The target is an SRPBCC family protein from Pediococcus argentinicus. Its binding site combines a largely hydrophobic helical stretch, a nearby loop rich in aromatic residues and the exposed edge of a β-strand.

Target sequence: MQKTLHFSKIINAPIDELFNRVADMKNYHEWLPNSNAFGGTKDIEPYPVQLGTKYLDYGPSGQRPGEVNFFVPNKKIGFNHSMDISQMGLNIKTDIQIDYTFEETNKGVKVSRTLIMTINSPISSYWGLPFVMGAFVKENFRLMGALKKFSEQ

The starting design is a 94-residue minibinder that meets this site with both strands and helices: MKFENKNGFKFEADDDFNNPFDIFNTVALREFVKEIIDLDPEESGKVEELAFKKQLPYLKEFLKESKNIKSEEELIKLAEKLLKKMFKEVKKEQ

Folding the sequences together gives this model.
């Protein structure tokens, strides 16, 4: 089963600055506060970030090895990783693709963040999924808000 | 579903209405986002935990009552009713 979550916001900042801020996962701590889901990114190789860069996201909920699988400067960057969700009898295995796109508009740069979640578990295991997805929605709004706030300073 | 807050943040996701279980889950996501989107991280975390703990009885009631409902629109309304009741209880415990 596949679920797609799409987020967007107009941000009034140079497109190259926005792209580079999203791409530079080593320095996310400069603008992205920690959360229940995200504590940082480490083991980034090769650096600077490019197509094929591998990394390890970590946080209170565990570690997620990932890879940059799209990289088009100032246009698109994609991240792919696996995530296992085990809560209250749920055992949900997911593959997550995160795509950012950046587009000049007459109102600023439209930054879009798309999560494509591929769920590899039986449908009967999905009874808690809406609240997991809702937590993703909240985390994405937090991230996009932080990006906007920092970039428009 | 489509959601836009006052600050211009947009969220979109496909509605999945293929069966009563998917209807409940889609409506649960809609109602959950409405409840947490304007909360600070600490408050939203409490709502998330309480909603996660409380949802199963409401899902069971929905599936039981849905057996006698053929209309997709009526199933959506039933899910909305039950989930709004659940979140009312969550707010009382907060």
């Amino acid at each position: 089963m596949q679920k797609t979550l799409h987020f967007s916001k107009i941000i009034n900042a140079p497109i190259d600055e926005l792209f580079n801020r999203v791409a530079d996962m080593k320095n996310y701590h400069e603008w992205l506060p920690n959360s229940n889901a995200f504590g940082g990114t480490k083991d980034i190789e090769p650096y600077p970030v490019q197509l094929g860069t591998k990394y390890l996201d970590y946080g209170p909920s565990g570690q997620r090895p990932g890879e940059v699988n799209f990289f088009v400067p100032n246009k698109k960057i994609g991240f792919n990783h696996s995530m296992d969700i085990s809560q209250m009898g749920l055992n949900i295995k997911t593959d997550i693709q995160i795509d950012y796109t950046f587009e000049e508009t007459n109102k600023g740069v439209k930054v879009s963040r798309t999560l494509i979640m591929t769920i590899n578990s039986p449908i009967s295991s999905y009874w808690g999924l809406p609240f997991v997805m809702g937590a993703f929605v909240k985390e994405n709004f937090r991230l996009m808000g932080a990006l906007k706030k920092f970039s428009e300073q | 579903m489509k959601f836009e807050n006052k600050n211009g943040f947009k969220f979109e996701a496909d509605d999945d209405f293929n069966n009563p279980f998917d209807i409940f889950n889609t409506v649960a996501l809609r109602e959950f986002v409405k409840e947490i989107i304007d909360l600070d991280p600490e408050e939203s975390g409490k709502v998330e935990e309480l909603a996660f703990k409380k949802q199963l009885p409401y899902l069971k009631e929905f599936l039981k009552e849905s057996k006698n409902i053929k209309s997709e629109e009526e199933l959506i309304k039933l899910a909305e009713k039950l989930l709004k009741k659940m979140f009312k209880e969550v707010k009382k415990e907060q």

All structures and changes in binding described here are predictions, and none has been measured. Each candidate is made from, and compared with, the best design so far, called the template. Changes always refer to binder residues.

## Candidate 1: F3D

F3D is predicted to impair binding severely. In the starting design, F3 on the binder's first strand rests against target F141. With aspartate there, the calculation finds no reliable bound arrangement. A plausible reason is that a small charged group, costly to remove from water, cannot replace an aromatic ring against a hydrophobic surface. F3 stays.

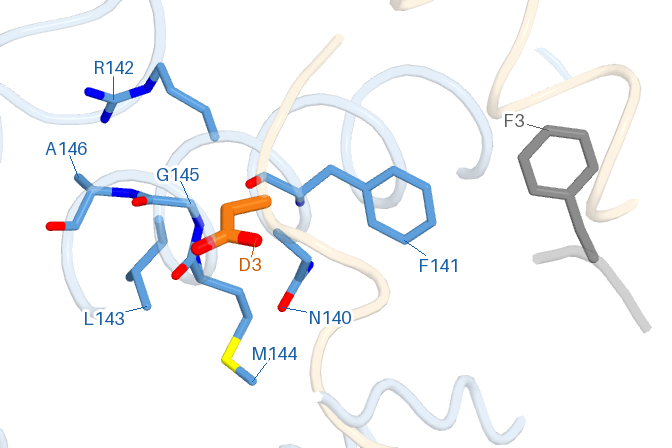
F3D overlaid on the earlier design's pose near target F141, M144 and G145, with the old side chain gray, the new one orange and target residues blue. Only one of the repeated predictions is pictured each time, with dashes for its possible hydrogen bonds; the text counts only contacts that most of the models share.

## Candidate 2: Q55Y

With Q55Y, predicted binding is much stronger. The glutamine, on the binder's second helix, lies against target W127 and F131. Tyrosine keeps both partners and also reaches P130, and its flat ring probably suits these aromatic and proline rings better than a polar amide does. Elsewhere, binder E48 gains a salt bridge to target K138, while binder M86 leaves F131. This candidate becomes the template.

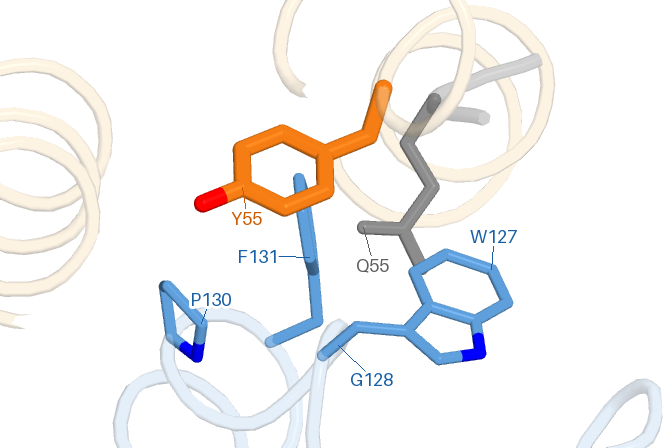
Q55Y beside target W127, G128, P130 and F131.

## Candidate 3: K6E

The calculation strongly disfavors K6E. Neither residue at this binder loop position makes lasting contact with the target, so local contacts do not explain the result. Farther away, binder D14 and L39 gain backbone hydrogen bonds, but the E48 salt bridge disappears, binder F52 loses target L90, and Y55 loses P130. The charge reversal may shift how the binder sits. The template keeps K6.

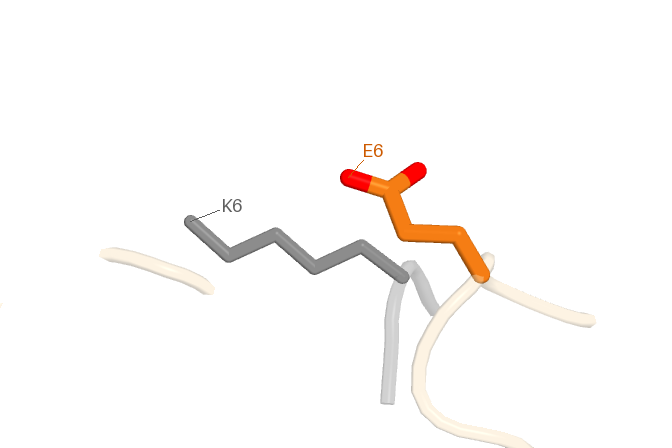
K6E, with no target residue near enough to be drawn.

## Candidate 4: S44V/E48V

Predicted binding is much weaker with S44V/E48V. Both positions are on the binder's second helix, where S44 touches target K138 and E48 pairs with its charge. V44 still touches the lysine, but V48 has no stable partner, and binder I36 loses K138 too. Leaving the lysine without its counter-charge is a likely cost, although neither change is tested alone. Both are discarded.

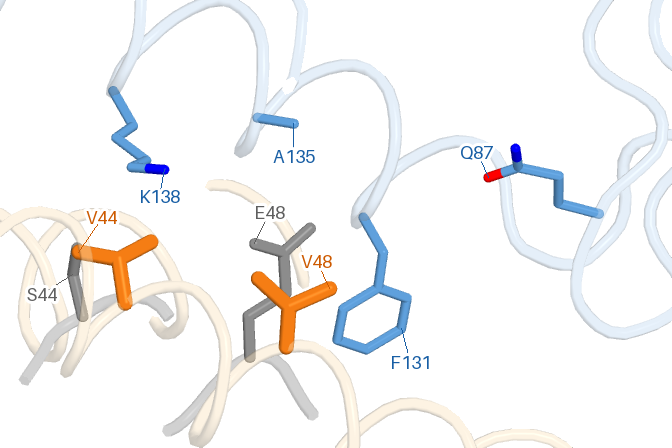
S44V/E48V near target Q87, F131, A135 and K138.

## Candidate 5: F32Y

F32Y is predicted to improve binding. In the template, F32 on the binder's first helix lies over target G134, whose lack of a side chain leaves room for a ring. Tyrosine keeps that contact and recovers one with F131, which the starting design also had. The hydroxyl makes no identified hydrogen bond to the target, so the benefit may come from a better-seated ring. Y32 joins Y55 in the template.

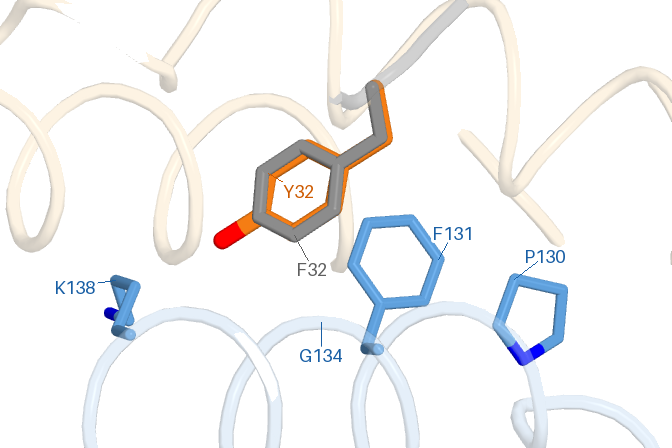
F32Y among target P130, F131, G134 and K138.

## Candidate 6: F21Q/I37A

F21Q/I37A is strongly disfavored by the calculation. The changes lie at opposite ends of the binder's first helix. F21 nestles against target I123, Y126 and W127, whereas glutamine retains only I123. I37 presses on target F141, which alanine scarcely reaches.

Binder V33 gains contact with target V137, but F11 loses F141, Y32 loses F131 and F9 loses K148. Both changes remove hydrophobic surface facing aromatic residues, which probably explains the result, though their shares cannot be separated. Neither is kept.

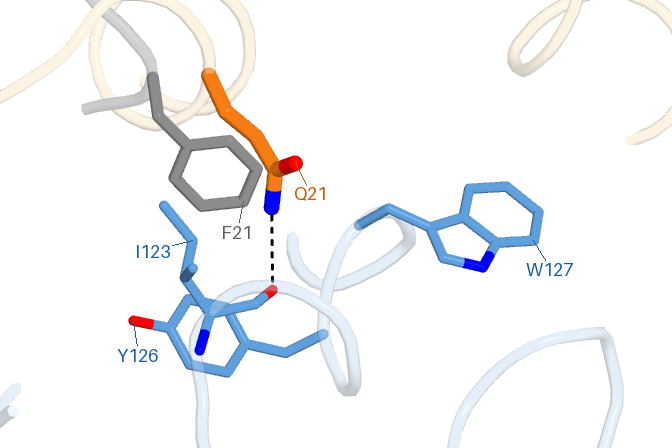
The F21Q change beside target I123, Y126 and W127.

## Candidate 7: F52M

Predicted binding is weaker with F52M. From the binder's second helix, F52 touches target M88, L90, W127 and F131. Methionine is also hydrophobic and keeps all of these except W127. Losing the tryptophan contact could matter, as could the cost of ordering a flexible side chain, but this comparison alone establishes neither. F52 remains.

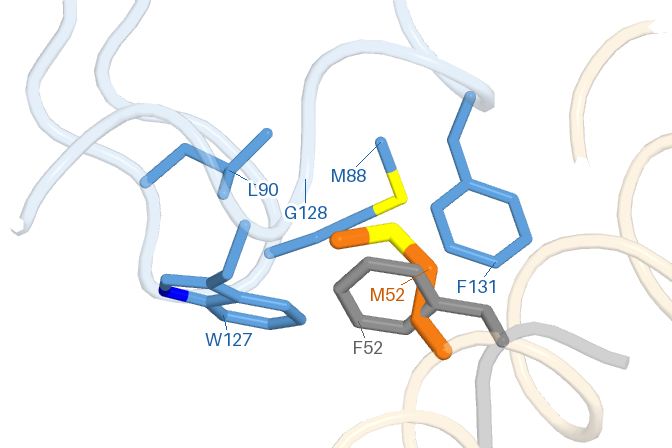
F52M with target M88, L90, W127 and F131.

## Candidate 8: E12H

E12H is predicted to impair binding greatly. Position 12, on the binder's second strand, forms a backbone hydrogen bond with target H6. Histidine preserves that bond and adds side-chain contact with H6. Elsewhere, binder V33 gains target V137 and binder F9 loses K148. These modest differences do not account for so large an effect. The template keeps E12.

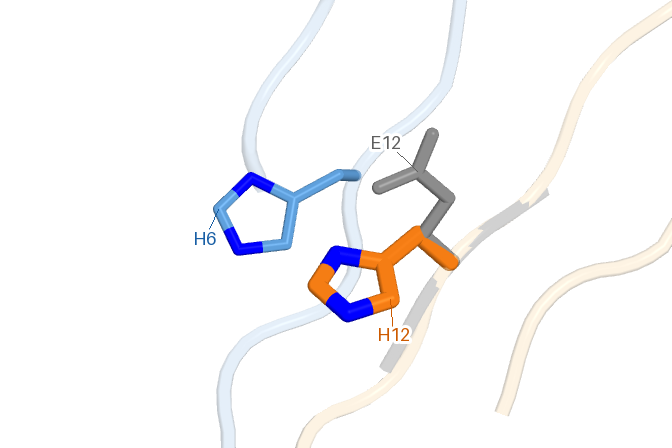
E12H next to target H6.

## Candidate 9: F9V/N25T

The calculation favors F9V/N25T. On the binder's second strand, F9 spreads across target K9, F141, M144, G145 and K148, while the smaller valine touches only F141 and M144. On the first helix, N25 meets target P130, and threonine extends that contact to L129. Binder V33 also gains V137, and binder N7 loses its backbone hydrogen bond to target K9.

Valine is well suited to strands, and threonine offers a methyl group to a nonpolar patch, so either could be responsible. Both enter the template.

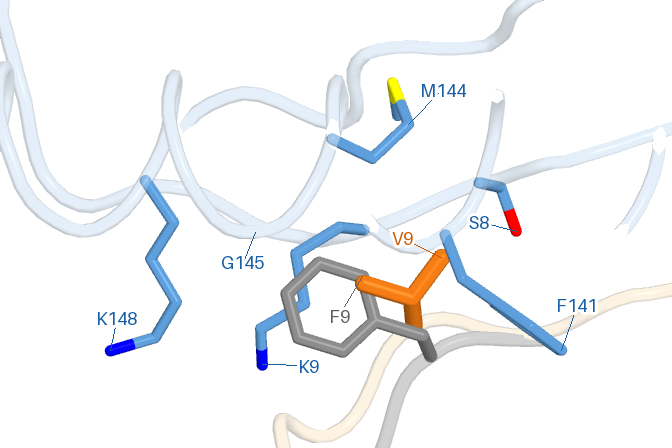
The F9V change near target K9, F141, M144, G145 and K148.

## Candidate 10: V33A

With V33A, predicted binding is far weaker. V33, on the binder's first helix, sits against target V137, and with alanine no dependable model of the complex emerges. Removing the valine's methyl groups probably leaves a gap in the middle of the hydrophobic interface, and may loosen the binder's own packing too. V33 is retained.

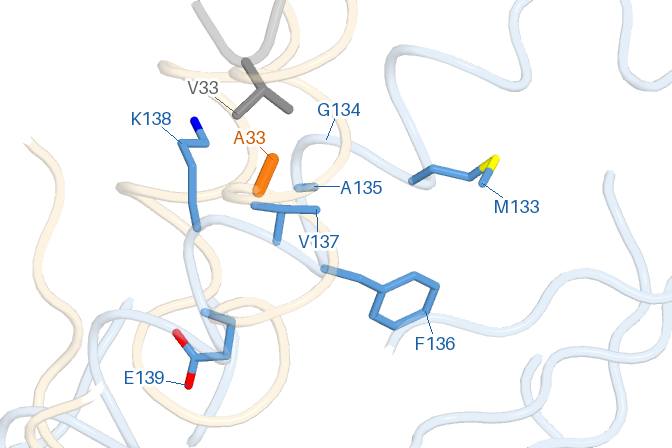
V33A overlaid on the earlier design's pose near target M133, G134, V137 and K138.

## Candidate 11: E12A

E12A leaves predicted binding essentially unchanged. Alanine makes the same backbone hydrogen bond to target H6 as glutamate, as expected for strand pairing through main-chain atoms. The acidic side chain thus seems dispensable, and loss of its charge is unlikely to explain the E12H result. With no clear gain, the template stays as it is.

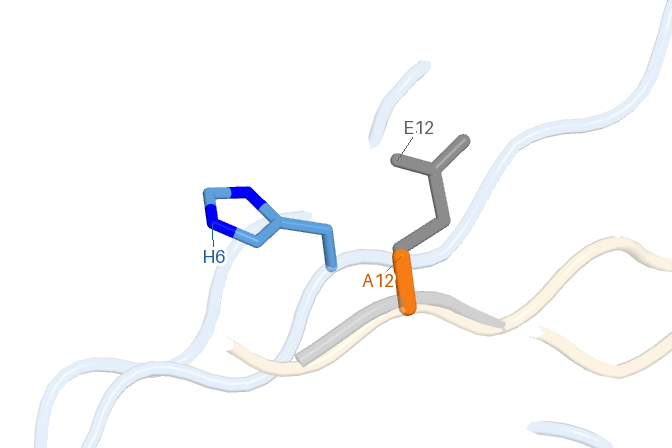
E12A next to target H6.

## Candidate 12: E12Y

The calculation is about neutral on E12Y. Tyrosine keeps the backbone hydrogen bond and lies against target H6, much as histidine does. Since this larger ring is tolerated, neither bulk nor contact with H6 explains the histidine penalty, whose cause remains unclear. E12 again stays.

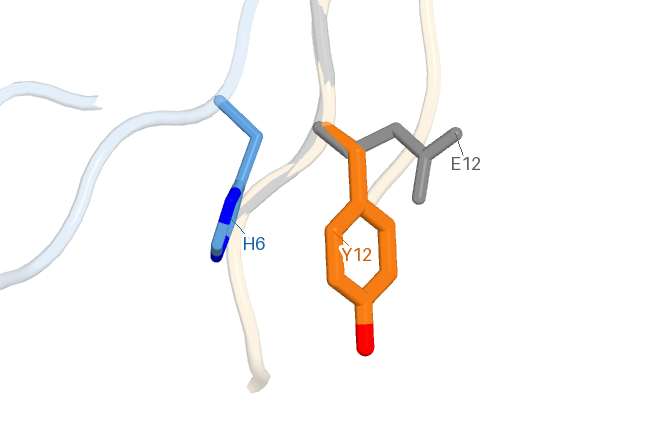
E12Y next to target H6.

## Candidate 13: L29W

L29W is predicted to impair binding. L29, on the binder's first helix, touches target M133, and tryptophan additionally reaches L5, P130 and V137. Binder G8 gains a backbone hydrogen bond to target K9, and I36 gains contact with G134. However, binder E48 trades its K138 salt bridge for contact with target M88, and Y55 loses G128. The large ring may push neighboring parts of the interface out of place, offsetting its added contacts. L29 is kept.

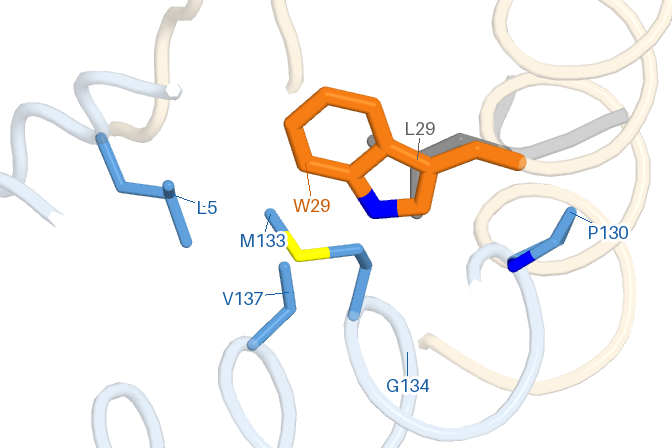
L29W among target L5, P130, M133, G134 and V137.

## Candidate 14: F52V

Predicted binding is about the same with F52V. Valine keeps target M88 and F131 but gives up L90 and W127. Binder E48 gains contact with M88, and Y55 loses G128. Because valine loses W127 without a clear penalty, that loss alone cannot explain F52M. Methionine's flexibility or shape may matter instead, though the contacts do not settle it. The template keeps F52.

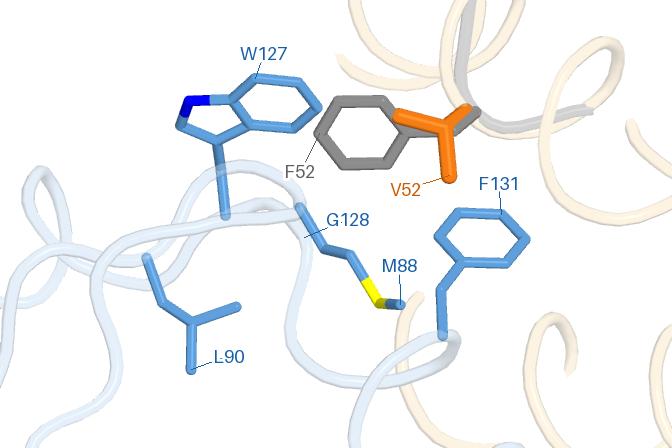
F52V with target M88, L90, W127 and F131.

## Candidate 15: V33N/L59G

V33N/L59G is predicted to weaken binding sharply. Where V33 fits against target V137, asparagine only grazes G134 and V137. L59, on the binder's second helix, touches target W127, and glycine loses that contact. Binder E48 gains M88, but F21 loses I123, T25 loses L129 and Y55 loses G128.

A polar amide is probably a poor match for V137, consistent with the sensitivity seen in V33A. Glycine also tends to destabilize helices, so either change could contribute. Neither is carried forward.

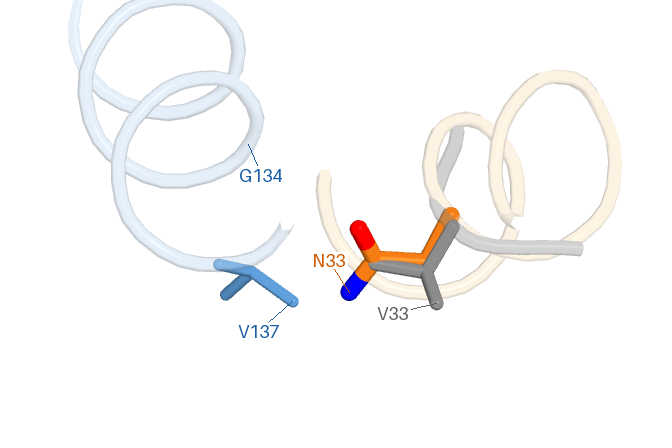
The V33N change near target G134 and V137.

## The final design

The best design overall is candidate 9, which carries F9V/N25T/F32Y/Q55Y. Its interface is modelled with confidence, and its predicted binding is much stronger than that of the starting design.

Final sequence: MKFENKNGVKFEADDDFNNPFDIFTTVALREYVKEIIDLDPEESGKVEELAFKKYLPYLKEFLKESKNIKSEEELIKLAEKLLKKMFKEVKKEQ

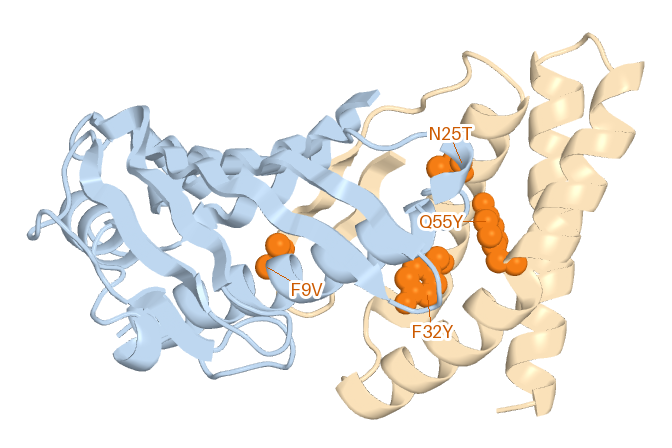
The final complex, with the target pale blue, the binder pale orange and side chains that differ from the start as orange spheres.

## What this target wants

The predictions favor broad hydrophobic coverage of the target's helical stretch and adjoining loop. Tyrosine is favored at binder position 55, against target W127, P130 and F131, and at 32, over F131 and G134. Binder F21 and L59 add to the cover of W127, while position 52 accepts phenylalanine or valine better than methionine.

Toward the center, the calculation prefers moderate aliphatic side chains, with binder L29 against target M133 and V33 against V137. Binder V9, F11 and I37 surround target F141, and T25 meets L129 and P130, although V9 and T25 are supported only as a pair.

Among polar contacts, the favored design keeps binder S44 and an acidic E48 beside target K138, and D16 paired with target K3. Binder positions 10 and 12 bond through the backbone to target S8 and H6, with glutamate, alanine or tyrosine acceptable at 12.

The predictions argue against shrinking V33, crowding position 29 with tryptophan, removing the charge partner of K138, or replacing hydrophobic contacts with polar groups or glycine. They also disfavor aspartate at 3, glutamate at 6 and histidine at 12, the last two for reasons the contacts leave open.